# Minibinder mutations against a Spirochaetota HD domain-containing protein

The target is an HD domain-containing protein from a Spirochaetota bacterium.

Target sequence: MMKSRNTKANNLEAVRKWALKQFSLGDSSIHGPDHWERVYENGVMLAGKTPGADVRVVKLFSLLHDCRRENNNYDPDHGRRAAEELEQINGSLLHLSDIQLELLVQACSGHADGITSSNPTIGCCWDADRLELPRAGIKPRAQFLSTAAARNLI

Starting binder sequence: SKEEYQRNAFRVIQAYLQNEPVSVELDGKPLSFRPGEPEFKKQASALLKEFGLDNLSAEQAERALLKFT

All structures and effects on binding described here are computed predictions, not laboratory measurements.

## Step 1: lysine 2 to aspartate, leucine 65 to methionine, leucine 66 to isoleucine

The binder's Lys2 has no steady contact. In its third helix, Leu65 rests on target Ile138, and Leu66 on target Leu133 and Phe144.

The modelled interface improves, and this becomes the working design. Asp2 grazes target Asn73, Met65 keeps Ile138, and Ile66 adds target Ala112 and Gly114. Broader packing may help, but no mutation can be credited alone.

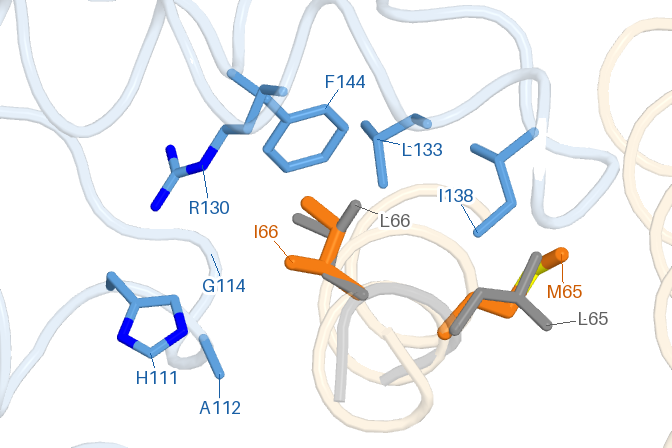
Leucine 65 to methionine and leucine 66 to isoleucine (old side chains gray, new orange) near target Ala112, Leu133, Ile138 and Phe144 (blue). Each close-up shows one of several predicted models, with close polar atoms joined by dashes; the discussion ignores those that don't recur across predictions.

## Step 2: glutamine 18 to serine, arginine 63 to histidine

Gln18, in the binder's first helix, packs against and hydrogen-bonds to target Arg141. Arg63, in the third, touches target Gly114 and Phe144 and bonds to the Gly114 backbone.

The pair is predicted to weaken binding and is dropped. The hydrogen bonds survive, but the shorter side chains stop packing against Arg141 and Gly114, a plausible cost.

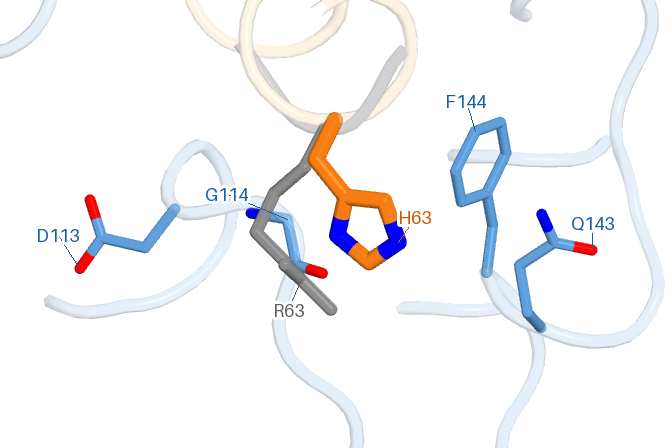
Arginine 63 to histidine beside target Gly114 and Phe144.

## Step 3: arginine 7 to tyrosine, threonine 69 to glutamine

Binder Arg7 lies against target Ala136 and Gly137. The terminal Thr69 touches target Leu133 and Ala136, and its backbone bonds to target His31, Arg69 and Arg135.

The predicted effect is negative, so the working design stands. Tyr7 adds Arg135 and Gln69 bonds to target Asp129, but the terminus loses His31, Arg135 and Ala136, perhaps outweighing those gains.

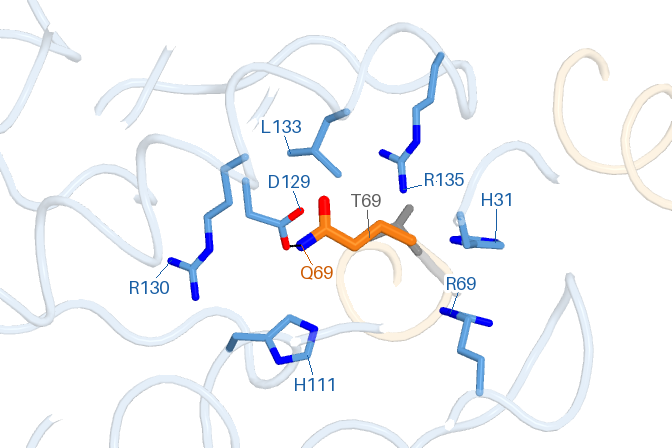
Threonine 69 to glutamine among target His31, Arg69, Asp129 and Arg135.

## Step 4: glutamate 3 to alanine, glutamate 62 to aspartate

Binder Glu3 touches target Ile30 and hydrogen-bonds to target Asn72. Glu62 forms a salt bridge with target Arg141 and touches Phe144.

The modelled interface deteriorates sharply, and both are discarded. Ala3 keeps only Ile30, and Asp62 only Phe144. Aspartate retains the charge but is probably too short to reach Arg141.

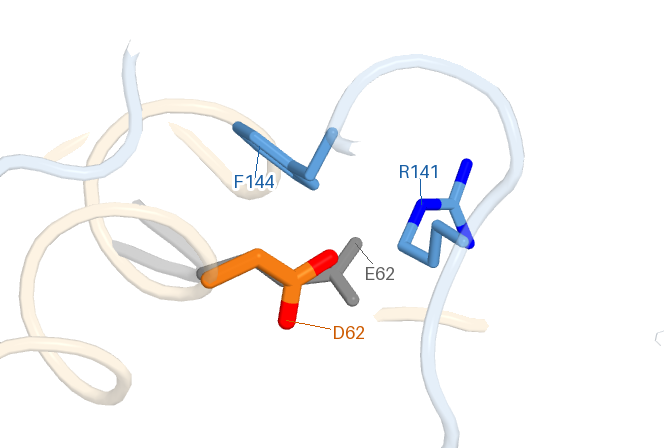
Glutamate 62 to aspartate near target Arg141 and Phe144.

## Step 5: glutamine 18 to histidine, isoleucine 66 to phenylalanine

Binder Gln18 bonds to target Arg141, while Ile66 sits among target Ala112, Gly114, Leu133 and Phe144.

Predicted binding is about the same, and neither is adopted. His18 packs on Arg141 without bonding, and Phe66 also reaches target Arg130, suggesting room for a ring. Binder Glu20 replaces Glu62 as Arg141's salt-bridge partner.

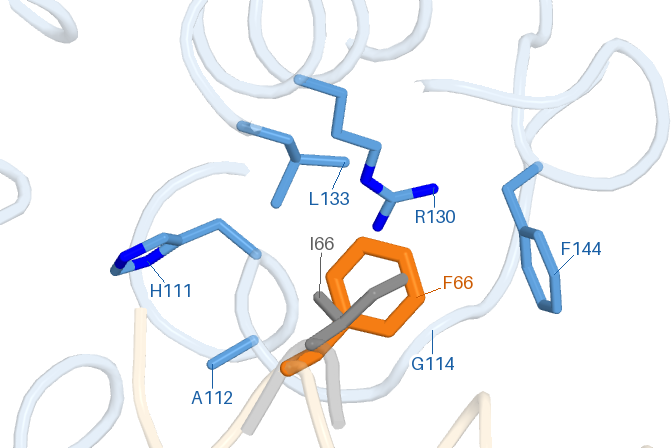
Isoleucine 66 to phenylalanine among target Arg130, Leu133 and Phe144.

## Step 6: arginine 7 to alanine, glutamine 18 to leucine

Binder Arg7 contacts target Ala136 and Gly137, and Gln18 both touches and bonds to target Arg141.

This combination is predicted to strengthen binding and becomes the working design. Ala7 keeps Ala136, and Leu18 lies against Arg141 with no hydrogen bond. Binder Gln6 gains a bond to target Asn73, and Arg11 one to the target's Pro134 backbone. Nonpolar packing may suit Arg141's long stem, though either mutation could be responsible.

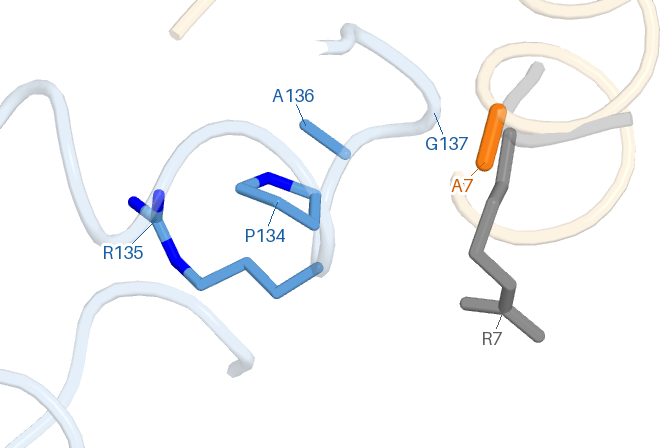
Arginine 7 to alanine beside target Pro134, Ala136 and Gly137.

## Step 7: alanine 7 to proline, glutamate 62 to alanine, lysine 67 to aspartate

Binder Ala7 touches target Ala136, and Glu62 pairs with target Arg141. Lys67 pairs with target Asp113, touches Pro76 and bonds backbone to backbone with Ala112.

The predicted effect is strongly negative, and the set is rejected. The model cannot place the binder reliably. Proline may distort the first helix, while the other mutations remove charges that complement the target.

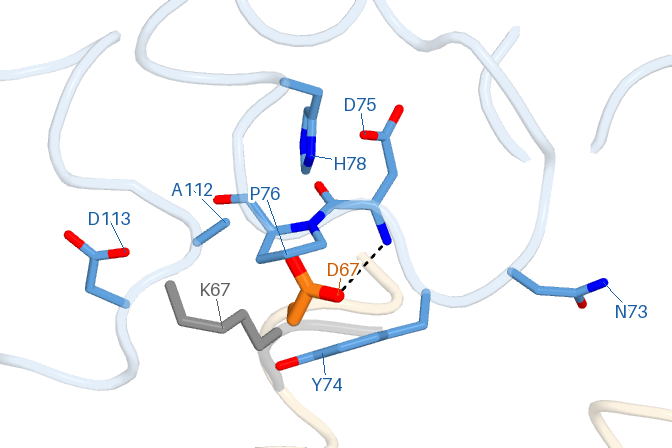
Lysine 67 to aspartate near target Pro76, Ala112 and Asp113.

## Step 8: glutamine 14 to proline, glutamate 20 to aspartate

Binder Gln14 lies on target Ile138 and Lys139 and bonds to the latter's backbone. Glu20, in a loop, forms a salt bridge with Lys139.

These mutations are predicted to impair binding severely and are dropped. No trustworthy pose emerges. Proline cannot donate glutamine's hydrogen bond and probably disrupts the helix, while aspartate shortens the reach toward Lys139.

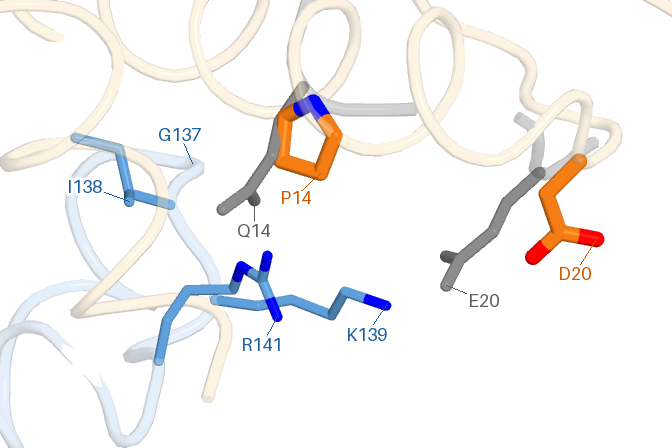
Glutamine 14 to proline and glutamate 20 to aspartate, laid onto the earlier pose near target Ile138 and Lys139.

## Step 9: leucine 18 to arginine, isoleucine 66 to methionine, lysine 67 to arginine

Binder Leu18 rests on target Arg141, Ile66 spans the patch from target Ala112 to Phe144, and Lys67 pairs with target Asp113.

The modelled interface deteriorates, so none is kept. Arg18 bonds to the target's Lys139 backbone and Arg67 retains Asp113, but they sit close to target Arg141 and Arg80 respectively, where repulsion is likely. Met66 loses Ala112 and Gly114.

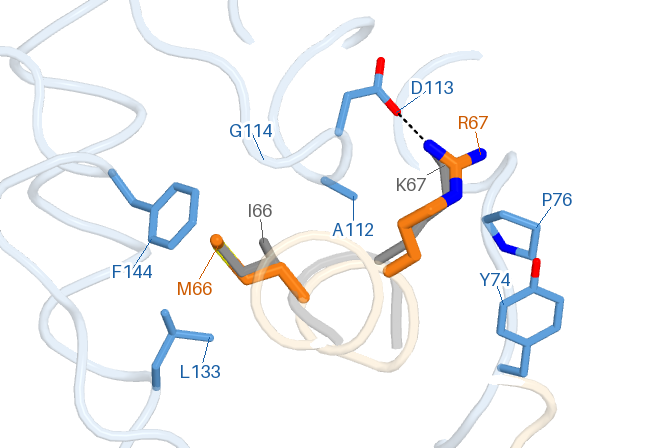
Isoleucine 66 to methionine and lysine 67 to arginine near target Asp113, Leu133 and Phe144.

## Step 10: glutamate 3 to aspartate, arginine 11 to lysine, glutamate 62 to lysine

Binder Glu3 bonds to target Asn72, Arg11 to the backbones of target Pro134 and Gly137, and Glu62 pairs with target Arg141.

The trio is predicted to diminish binding greatly and is discarded. Asp3 loses Asn72, Lys11 loses Pro134, and Lys62 touches only target Phe144. Reversing the charge that faces Arg141 is a likely contributor.

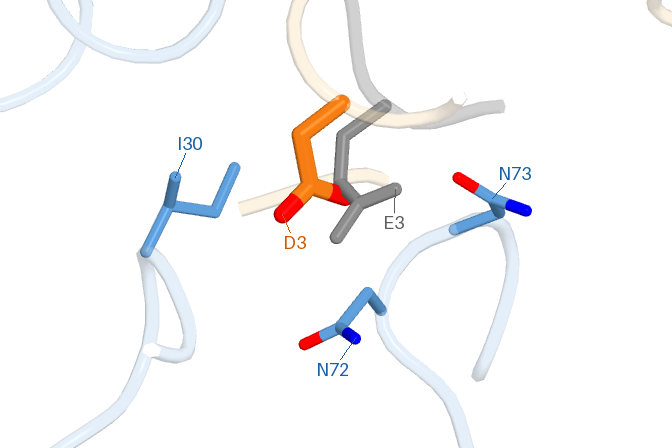
Glutamate 3 to aspartate near target Ile30 and Asn72.

## Step 11: glutamine 6 to arginine, alanine 7 to lysine, asparagine 8 to glutamate

In the binder's first helix, Gln6 bonds to target Asn73, Ala7 touches target Ala136, and Asn8 has no lasting contact.

The predicted effect is neutral, leaving the working design in place. Arg6 adds a bond to the target's Asn72 backbone, Lys7 reaches target Arg135, and Glu8 stays unengaged. Binder Arg11 loses its bonds to Pro134 and Gly137, so gains and losses may cancel.

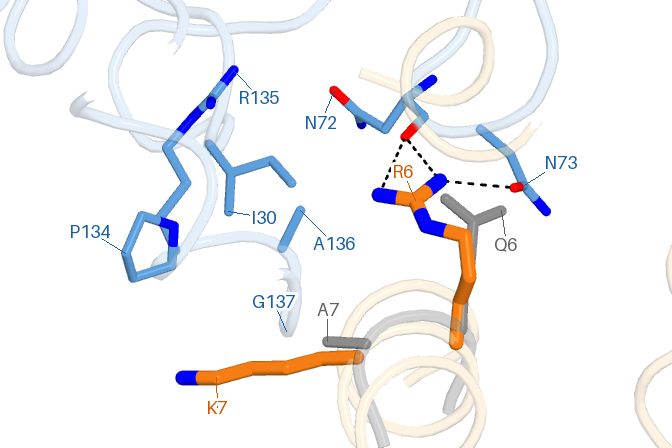
Glutamine 6 to arginine and alanine 7 to lysine near target Asn72, Asn73, Arg135 and Ala136.

## Step 12: glutamine 6 to arginine, isoleucine 66 to leucine, phenylalanine 68 to tryptophan

Binder Gln6 engages target Asn73, Ile66 covers the patch around target Leu133 and Phe144, and Phe68 rests on target Tyr74.

The modelled interface holds roughly level, and the variant is not adopted. Arg6 again reaches target Asn72, and Trp68 adds Asn73. Leu66 trades target Ala112 and Gly114 for Ile138, suggesting that isoleucine's particular contacts are dispensable.

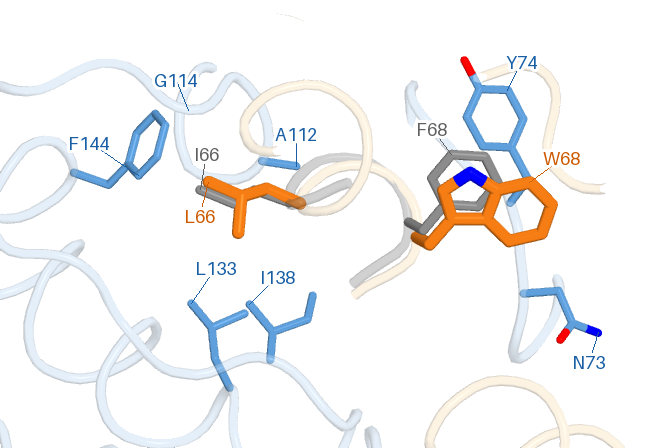
Isoleucine 66 to leucine and phenylalanine 68 to tryptophan near target Tyr74, Leu133 and Ile138.

## Step 13: glutamate 3 to asparagine, phenylalanine 68 to leucine, threonine 69 to glutamate

Binder Glu3 bonds to target Asn72 and Phe68 touches target Tyr74. Thr69 contacts target Arg69, Leu133 and Ala136.

The set is predicted to impair binding and is dropped. Asn3 switches to target Asn73, Leu68 keeps Tyr74, and Glu69 gains bonds to target His31 and a salt bridge with Arg135. Losing the Asn72 bond or the aromatic ring may matter, but the contacts give no clear explanation.

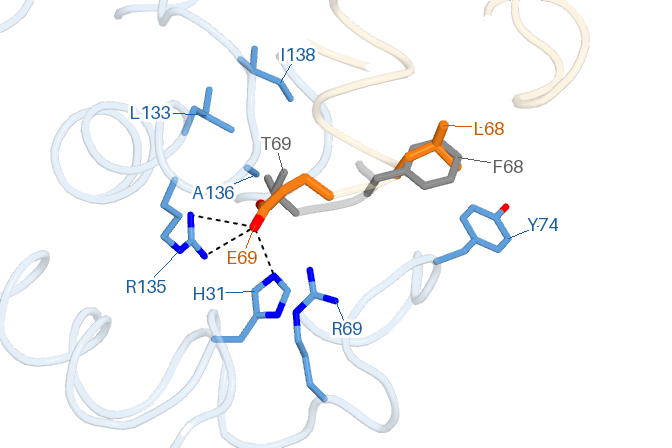
Phenylalanine 68 to leucine and threonine 69 to glutamate near target His31, Tyr74 and Arg135.

## Step 14: aspartate 2 to glutamine, arginine 63 to leucine, lysine 67 to alanine

The binder's Asp2 backbone bonds to target Asn73, Arg63 bonds to target Gly114, and Lys67 engages target Ala112 and Asp113.

Predicted binding weakens considerably, and all are rejected. Gln2 only brushes Asn73, Leu63 packs without bonding, and Ala67 contacts target Arg69, Tyr74 and Pro76 instead. The lost polar anchors along Ala112 to Gly114 are a probable cause.

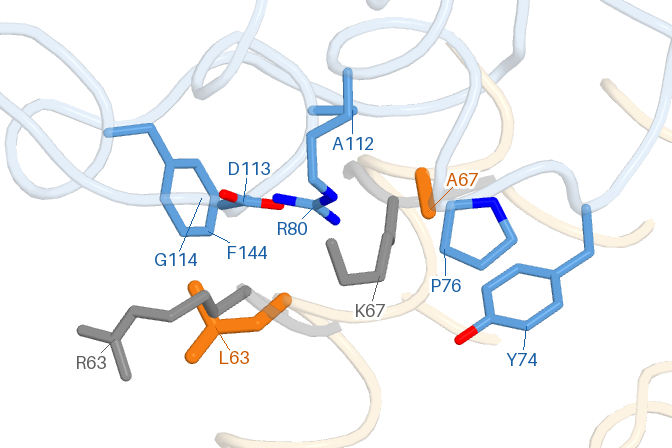
Arginine 63 to leucine and lysine 67 to alanine near target Pro76, Asp113 and Gly114.

## Step 15: phenylalanine 10 to lysine, glutamate 59 to aspartate

Binder Phe10 lies against target Ile138, and Glu59 against target Phe144.

The modelled interface deteriorates markedly, so neither carries forward. Lys10 still meets Ile138, but its charge probably suits that nonpolar surface poorly. The shorter Asp59 leaves Phe144 and only skims target Gln143.

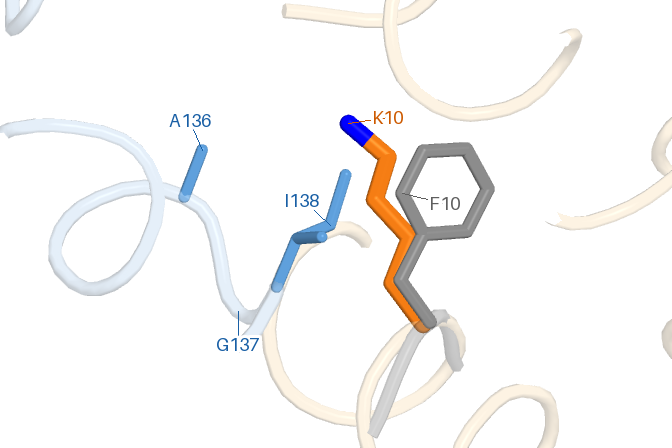
Phenylalanine 10 to lysine beside target Ile138.

## Step 16: phenylalanine 10 to methionine, arginine 63 to glutamate

Binder Phe10 covers target Ile138, while Arg63 touches target Gly114 and Phe144 and bonds to the Gly114 backbone.

The predicted effect is negative, and the working design stays. Both replacements keep their packing partners, but Glu63 loses the hydrogen bond. Its negative charge may also be unwelcome near target Asp113.

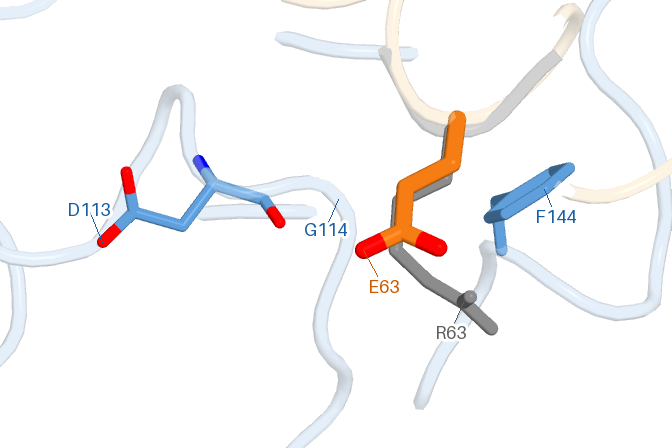
Arginine 63 to glutamate near target Asp113, Gly114 and Phe144.

## Step 17: glutamine 14 to tyrosine, arginine 63 to isoleucine

Binder Gln14 and Arg63 bond to the target backbone at Lys139 and Gly114 respectively.

The pair is predicted to diminish binding drastically and is discarded. The binder's placement becomes uncertain. Tyrosine may be too bulky beside target Ile138 and Lys139, and isoleucine's side chain cannot hydrogen-bond.

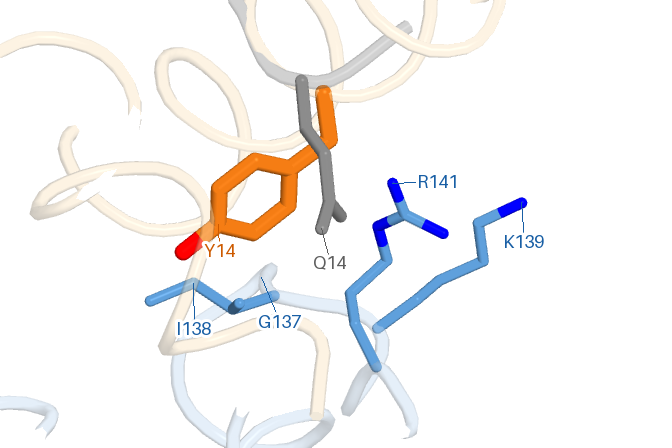
Glutamine 14 to tyrosine, laid onto the earlier pose beside target Ile138 and Lys139.

## Step 18: phenylalanine 10 to tyrosine, glutamate 62 to tyrosine

Binder Phe10 touches target Ile138. Glu62 packs against target Arg141 and Phe144 and forms a salt bridge with Arg141.

Predicted binding weakens steeply, and neither is kept. Tyr10 retains Ile138. Tyr62 adds Ile138 and bonds to the target backbone at Lys139 and Arg141, but the salt bridge disappears and binder Leu18 leaves Arg141. The new contacts apparently fail to compensate.

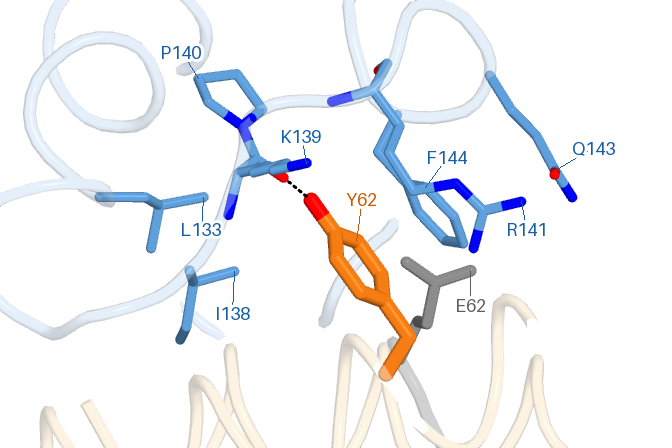
Glutamate 62 to tyrosine among target Ile138, Lys139, Arg141 and Phe144.

## The resulting design

The best design comes from step 6 and carries Asp2, Ala7, Leu18, Met65 and Ile66. Its interface is confidently modelled, and it is predicted to bind better than the start.

Final binder sequence: SDEEYQANAFRVIQAYLLNEPVSVELDGKPLSFRPGEPEFKKQASALLKEFGLDNLSAEQAERAMIKFT

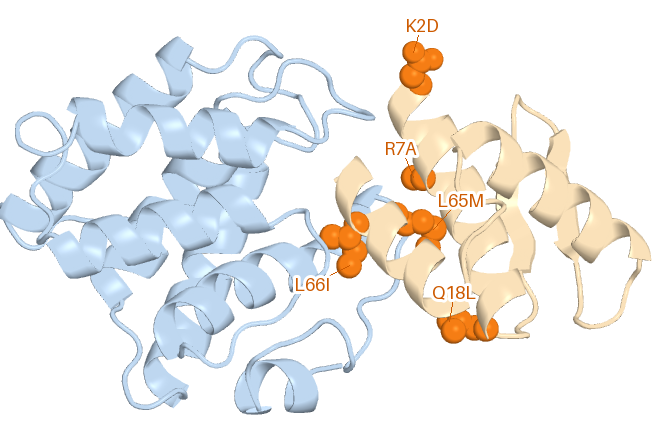
The final complex, with the target pale blue, the binder pale orange and side chains that differ from the start as orange spheres.

## What the target wants

Mutations always came in groups, so preferences at single positions are inferences.

The predictions favor nonpolar cover for target Leu133, Ile138 and Phe144, supplied by binder Phe10, Met65 and Ile66. Position 66 appears to accept leucine or phenylalanine too. Leucine at 18 suits target Arg141, a small residue suffices at 7, and an aromatic at 68 suits target Tyr74.

Around this packing, they favor polar side chains with the right reach. Binder Glu62 pairs with target Arg141, and every variant replacing it is predicted to be far weaker. Likewise, the models favor keeping binder Lys67 for target Asp113, Arg63 and Gln14 for the target backbone at Gly114 and Lys139, Glu3 for target Asn72, and Thr69 at the terminus.

The predictions disfavor proline in the first helix, shortened interface glutamates, reversed charges and new arginines beside the target's own. Extra contacts alone do not reliably improve the modelled interface.